The target is a STAS/SEC14 domain-containing protein from Alphaproteobacteria: MPIRWTFDRSTRLVTATATGPVGIDDFNGYLREVAAEGCVGYQTIFSFQAAGVELGLKEIAALSQQAKDRVRDDVSDGRIALIAASDAEREMGAYFMQRMGTQRPCQIFDSMEEARAWLGLPPDPPTASRD

The starting design is a minibinder of 79 residues: SPPEEMVEIMDEVQNAKDDDELDKKSDELIKLEEKFSKKNGKGKFSKEIKKVKKDKKALRNLISRLFLFLAIIIIILSL

A model of the two together, with the target as the first chain:
Amino acid sequence: MPIRWTFDRSTRLVTATATGPVGIDDFNGYLREVAAEGCVGYQTIFSFQAAGVELGLKEIAALSQQAKDRVRDDVSDGRIALIAASDAEREMGAYFMQRMGTQRPCQIFDSMEEARAWLGLPPDPPTASRD
Amino acid sequence: SPPEEMVEIMDEVQNAKDDDELDKKSDELIKLEEKFSKKNGKGKFSKEIKKVKKDKKALRNLISRLFLFLAIIIIILSL
């Protein structure tokens, strides 16, 4: 599954990671699952460091139309942290967020540690695979 | 600033037919980014394009990752 995600209701947090090829159906599946768990509006950390991409202008147009069709209410006040490794990606992502006028505070970071700190969360504990 | 103009040039770079078109469209993308970011950014994106523009695979990969970021931002607007 190219988008893996978990949630924590006590901190109202969704953590998602995209790995490998990601297409429009993967995003639609992710959105459906998040809604089914009642996590719409949660704070979100979304990492793309390991993702391959199967997206272009056609897919962006389709997603944009879906977003226009789905604007039902704006209870989404949780902050959105995106993780990207490249300064160029972070600069351009900030431009897109500014130009599109998101209603949720959004920021791009180069690490999970920075993203969690911005959300006011404790650092992740080390895992066995990191030792 | 018009995000559609940026996205259209990104698409043209991604689908450029040959090296001459790729050069032309990437130069247009650099100029547009520099126009809109010179007071707010350090020109990191245009520097990266200039760095990789002779490597068509690397340039297309950079553009593809920007489409991914754009898709995610659109998804955030949906939630």

The site is a largely hydrophobic groove. Target helices bearing Phe27, Ile60, Met92 and Phe96 form its walls, and strand residues such as Phe46, Ile80 and Leu82 line its floor. The binder lays its fourth helix in this groove, its first helix against target Leu57, and its third beside an acidic rim that includes target Asp87 and Glu91. All structures and effects on binding described here are computed rather than measured. Each round mutates the best design so far, called the parent sequence.

Round 1 makes Phe45Leu in the binder's third helix, and the model says the interface is about as strong as before. Leucine keeps the contact with target Met92 and the backbone hydrogen bond to target Glu91, and also touches Ala88. The aromatic ring appears dispensable, but with nothing gained the parent sequence stands.

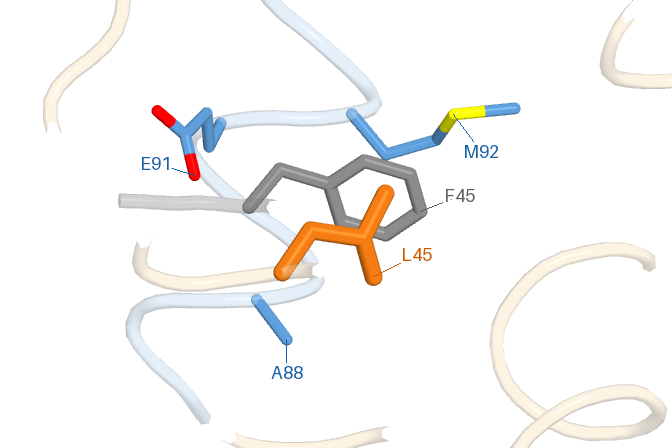
Phe45Leu, with the old side chain in gray, the new one in orange, and target Ala88, Glu91 and Met92 in blue. The close-ups each come from a single predicted structure, whose polar contacts are dashed; the discussion ignores those that don't recur across predictions.

In round 2, Ile75Phe in the fourth helix is predicted to be neutral for binding. Either side chain rests against target Phe27 and Leu31, so the larger ring finds no new partner. Ile75 stays.

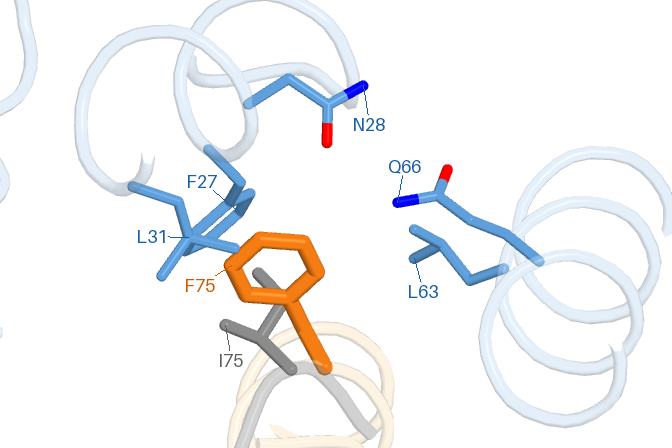
Ile75Phe among target Phe27, Asn28, Leu31, Leu63 and Gln66.

Carrying Glu33Met in round 3, the binder is expected to bind like the parent sequence. This second-helix glutamate touches target Met92 but lies near the like charge of target Glu91. Methionine removes that charge yet makes no steady target contact, and binder Lys44 loses its salt bridge to target Asp87. Gains and losses may cancel, and the mutation is dropped.

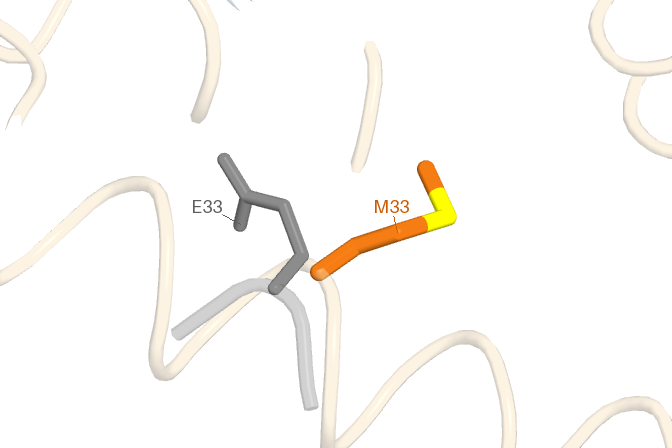
Glu33Met, with the old binder laid onto the new pose and no target residue close enough to draw.

Round 4 pairs Ser78Ala with Leu79Ile in the binder's tail, and predicted affinity is similar to that of the parent sequence. The two positions still touch target Ala67 and Leu31, respectively. Residue 79 trades a backbone hydrogen bond to target Ser76 for bonds to Gly41 and Arg104, with no evident benefit. Neither mutation is kept.

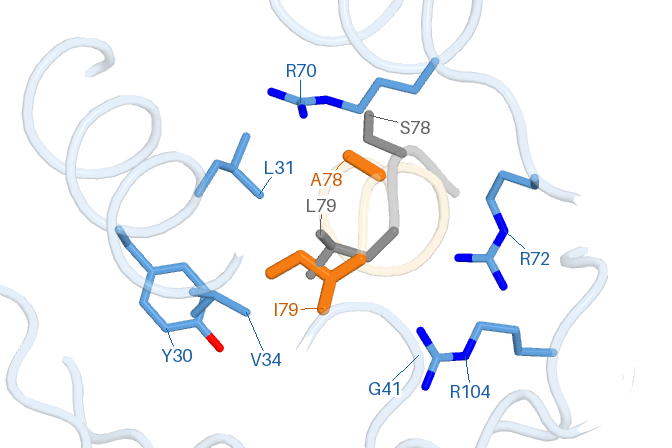
Ser78Ala and Leu79Ile, with target residues including Leu31, Gly41 and Arg104.

Round 5 makes Lys42Leu in the loop before the third helix, and the model says it strengthens the interface. Lysine only grazes target Glu91, whereas leucine settles against Glu91, Met92 and Tyr95. Binder Phe36 and Asn40 also gain contacts on that helix, although Met6 and Met10 lose contacts there. A hydrophobic side chain probably covers this patch better than a flexible, charged one. Leu42 enters the parent sequence.

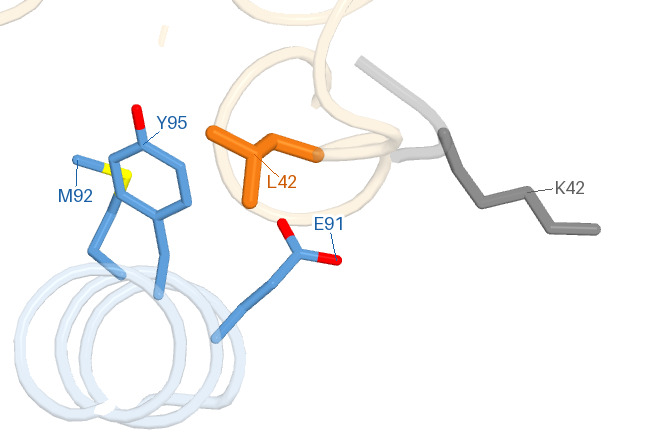
Lys42Leu beside target Glu91, Met92 and Tyr95, with the old binder laid onto the new pose.

In round 6, Leu68Val in the fourth helix is computed to be neutral for binding. Valine retains leucine's contacts with target Phe27, Phe48 and Val53 and adds Val22. The pocket seems to accept a smaller hydrophobic residue without preferring it, so Leu68 remains.

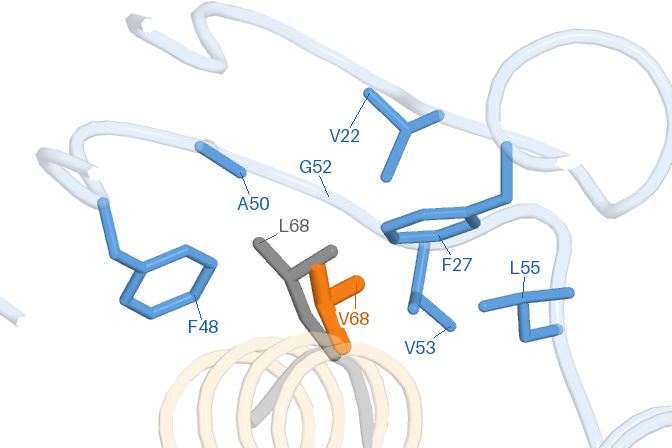
Leu68Val, with target residues including Val22, Phe27, Phe48 and Val53.

With Phe69Val in round 7, the binder is predicted to bind better than the parent sequence. Phenylalanine reaches from the fourth helix to target Phe48, Leu82, Ala84, Glu89, Gly93 and Ile108. Valine touches only Phe48, Glu89 and Phe96, but binder Ile73 now meets target Phe96, and binder Ile74 meets target Ile60. Removing bulk may let the helix seat better as a whole. Val69 is carried forward.

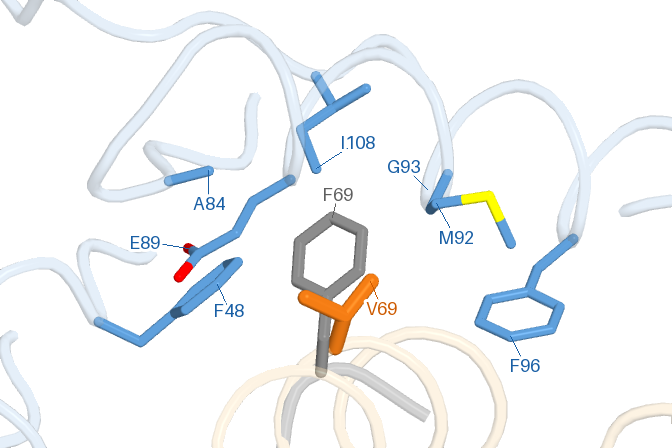
Phe69Val, with target residues including Phe48, Glu89, Gly93 and Phe96.

Round 8 tests Leu68Gln, and predicted affinity falls far below that of the parent sequence. Glutamine gives up leucine's contacts with target Phe27, Phe48 and Ala51, lying instead by Gly52 and Val53 and hydrogen bonding to the latter's backbone. That bond apparently cannot repay the loss of nonpolar packing against the aromatic rings. The mutation is discarded.

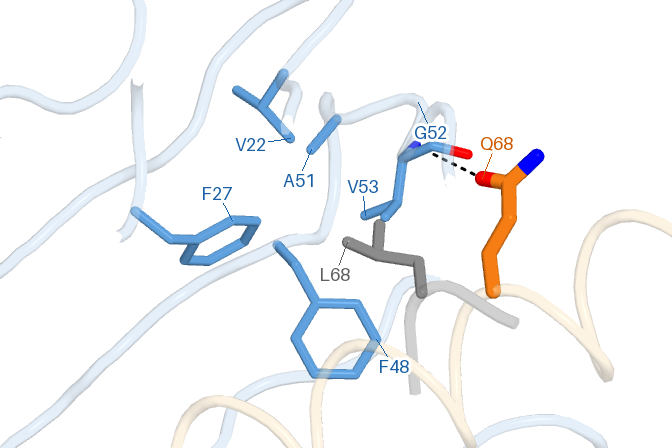
Leu68Gln among target Val22, Phe27, Phe48, Ala51, Gly52 and Val53.

Round 9 combines Phe67Leu and Leu68Ile, which the model says weaken the interface. Binder Phe67 rests on target Gly56 and Ile60, whereas leucine hardly reaches Ile60. At position 68, isoleucine keeps only target Val53, losing Phe27, Phe48 and Ala51. Looser packing is a plausible cause, though neither mutation can be blamed alone. Both are dropped.

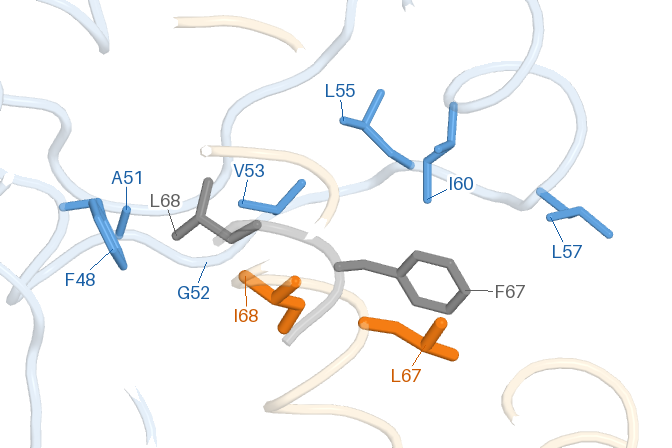
Phe67Leu and Leu68Ile, with target residues including Phe48, Val53, Leu57 and Ile60.

In round 10, Ser78Ala on its own is predicted to be neutral for binding. Serine lies at the fringe of target Leu31, Ala67 and Arg70, while alanine makes a firmer contact with Ala67. As in round 4, this small change in the tail seems to matter little, and Ser78 stays.

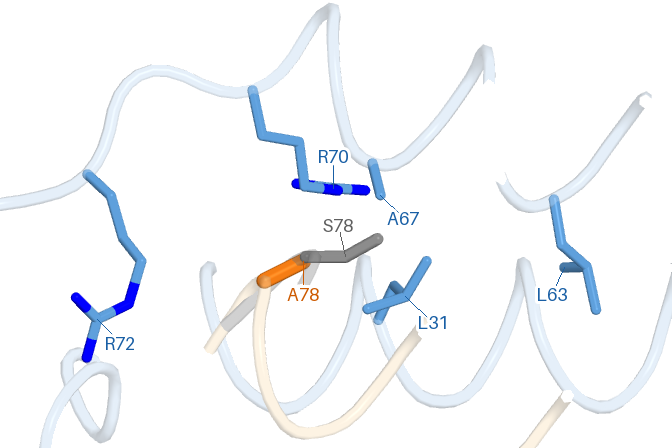
Ser78Ala near target Leu31, Leu63, Ala67, Arg70 and Arg72.

Carrying Val69Met in round 11, the binder is expected to bind worse than the parent sequence. Methionine keeps valine's partners and adds target Met92 and Gly93, while binder Ile73 loses its contact with that glycine. Like the original phenylalanine, it touches more of the target than valine and fares worse, suggesting that this position has little room to spare. Val69 is retained.

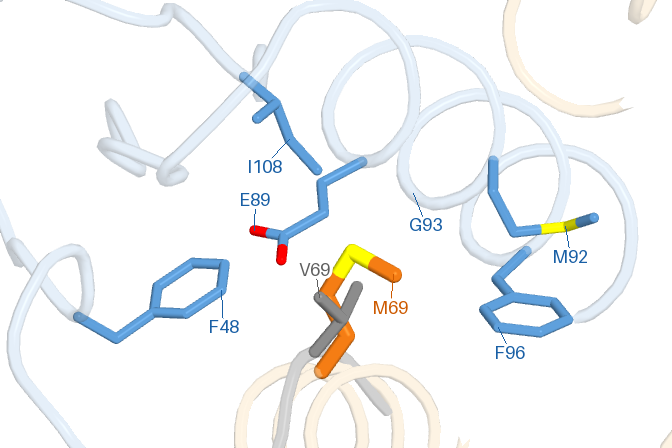
Val69Met among target Phe48, Glu89, Met92, Gly93, Phe96 and Ile108.

Round 12 tests Lys44Arg in the third helix, and modelled affinity is about unchanged. Both residues form a salt bridge with target Asp87 and a backbone hydrogen bond to Glu91. Arginine avoids lysine's close approach to target Arg90, but either positive side chain appears to serve. The parent sequence keeps Lys44.

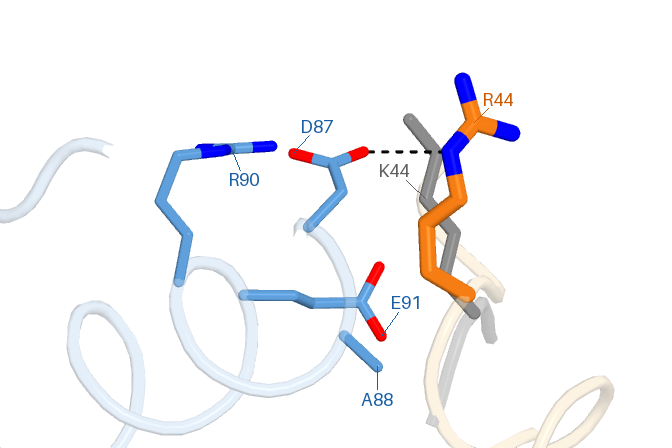
Lys44Arg beside target Asp87, Ala88, Arg90 and Glu91.

Round 13 makes Leu68Phe, and the model says the interface holds at about the same strength. The ring keeps leucine's partners and adds target Val22, Gly52 and Leu55, while binder Ile72 loses target Phe46. Taken with valine and glutamine, this suggests that hydrophobicity matters more than size at position 68. Leucine stays.

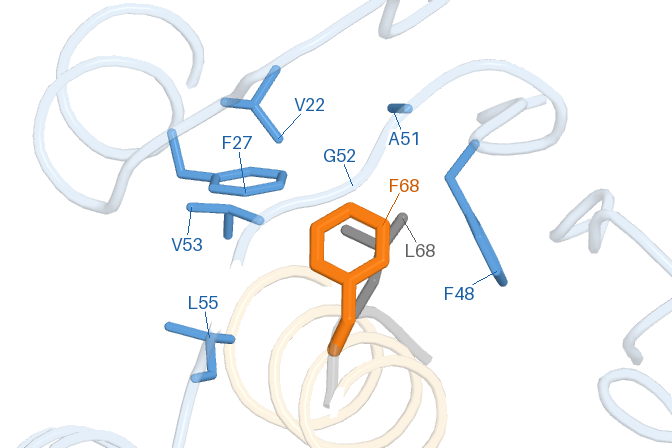
Leu68Phe, with target residues including Val22, Phe27, Phe48, Val53 and Leu55.

In round 14, Leu79Pro at the binder's C terminus is predicted to benefit binding. Leucine lies against target Leu31, whereas proline only brushes Arg70, Val71, Arg72 and Gln103, and binder Ile76 loses target Leu82. Proline restricts the backbone, but the contacts do not explain the gain. Pro79 joins the parent sequence.

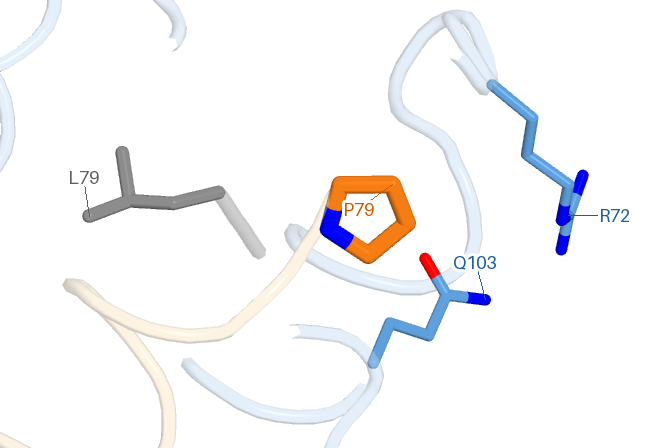
Leu79Pro near target Arg72 and Gln103, with the old binder laid onto the new pose.

With Asp11Lys in round 15, the binder is predicted to bind far worse than the parent sequence. From the first helix, aspartate touches target Leu57 and hydrogen bonds to its backbone. Lysine keeps the touch but loses the bond, and binder Phe67 parts from target Gly56. A carboxylate can accept a hydrogen bond from a backbone amide, as lysine's side chain cannot, so Asp11 probably anchors the binder at the start of this target helix. It is retained.

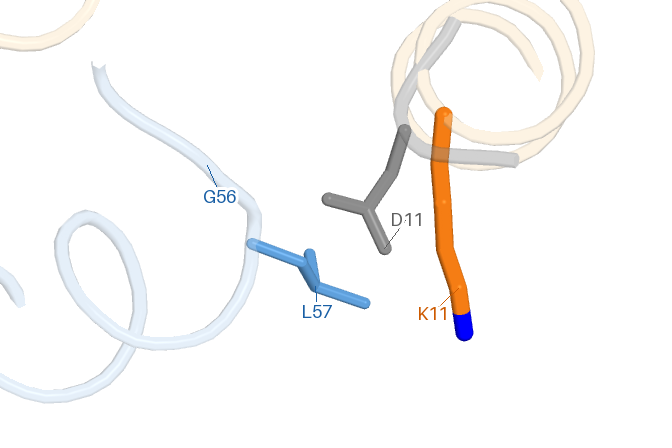
Asp11Lys beside target Gly56 and Leu57.

Round 16 combines Gly43Tyr in the third helix with Ile76Phe in the fourth, and predicted affinity is higher than that of the parent sequence. Tyrosine simply preserves glycine's backbone hydrogen bond to target Glu91. Phenylalanine keeps target Phe46 and Ile80, adds Tyr30 and Leu82, and gains a backbone hydrogen bond to Arg104. Fuller packing of the groove may contribute, but neither mutation is tested alone, so the credit belongs to the pair. Both are carried forward.

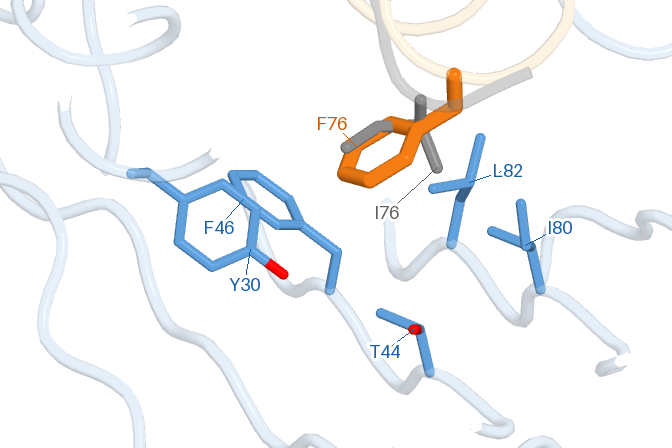
Ile76Phe among target Tyr30, Thr44, Phe46, Ile80 and Leu82.

Round 17 makes Glu48Tyr in the third helix, and the model says it greatly weakens the interface. Glutamate touches only target Ala88, while tyrosine also reaches Asp87 and hydrogen bonds to Glu91. However, binder Leu42 and Tyr43 lose their holds on target Glu91, and binder Asn40 leaves target Tyr95. The bulky ring seems to win its contacts by displacing its neighbours. Glu48 stays.

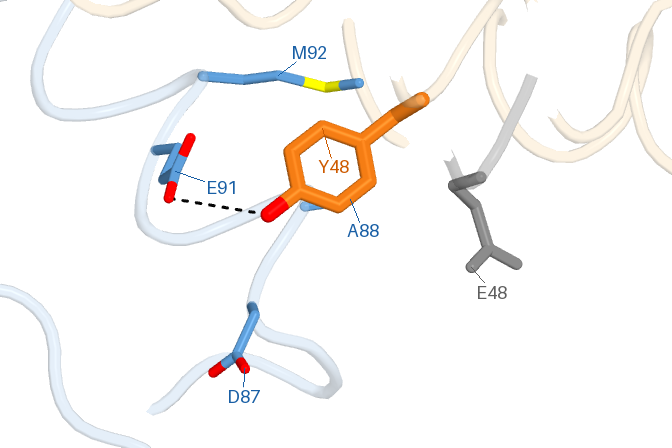
Glu48Tyr beside target Asp87, Ala88, Glu91 and Met92.

In round 18, Ile75Leu is expected to be neutral for binding. Leucine keeps target Phe27 and Leu63 but loses Leu31, and binder Phe76 loses its backbone hydrogen bond to target Arg104. As in round 2, the position appears tolerant of hydrophobic exchanges, and Ile75 remains.

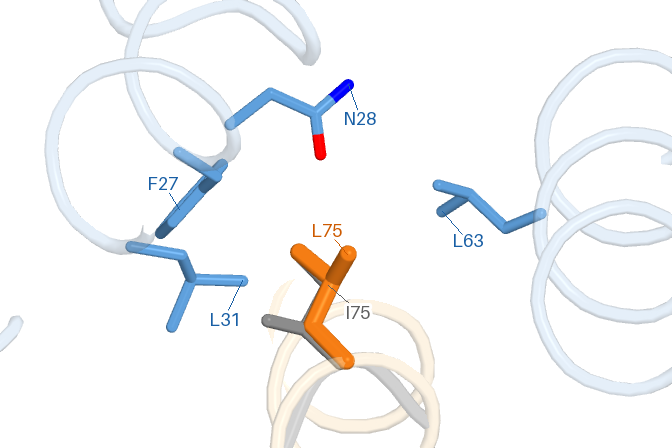
Ile75Leu among target Phe27, Asn28, Leu31 and Leu63.

The best design is the one from round 16, which carries Lys42Leu, Gly43Tyr, Phe69Val, Ile76Phe and Leu79Pro and is predicted to bind far better than the starting design: SPPEEMVEIMDEVQNAKDDDELDKKSDELIKLEEKFSKKNGLYKFSKEIKKVKKDKKALRNLISRLFLVLAIIIIFLSP

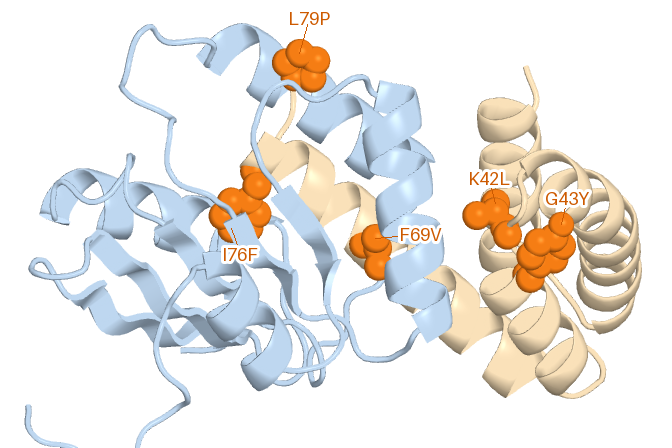
The final complex, with the target in pale blue, the binder in pale orange, and side chains that differ from the start as orange spheres.

Against this target, the predictions favor a hydrophobic helix in the groove, with binder positions 68 to 70 and 72 to 77 providing most of the packing. Position 68 accepts leucine, valine or phenylalanine against target Phe27 and Phe48, and position 75 is similarly tolerant, but position 69 does best with the small valine. Phenylalanine at 76 is favored together with tyrosine at 43, and proline at 79 helps for reasons that remain unclear.

Around the groove, the predictions favor leucine at binder position 42 against target Met92 and Tyr95, and a hydrogen bond acceptor, aspartate, at position 11 facing the backbone of target Leu57. Lysine and arginine serve equally at position 44 opposite target Asp87. They disfavor lysine at 11, a bulky tyrosine at 48, a polar glutamine at 68, large side chains at 69, and the pairing of Phe67Leu with Leu68Ile. Extra contacts at one position are no assurance of better predicted binding, especially when neighbouring residues lose their own.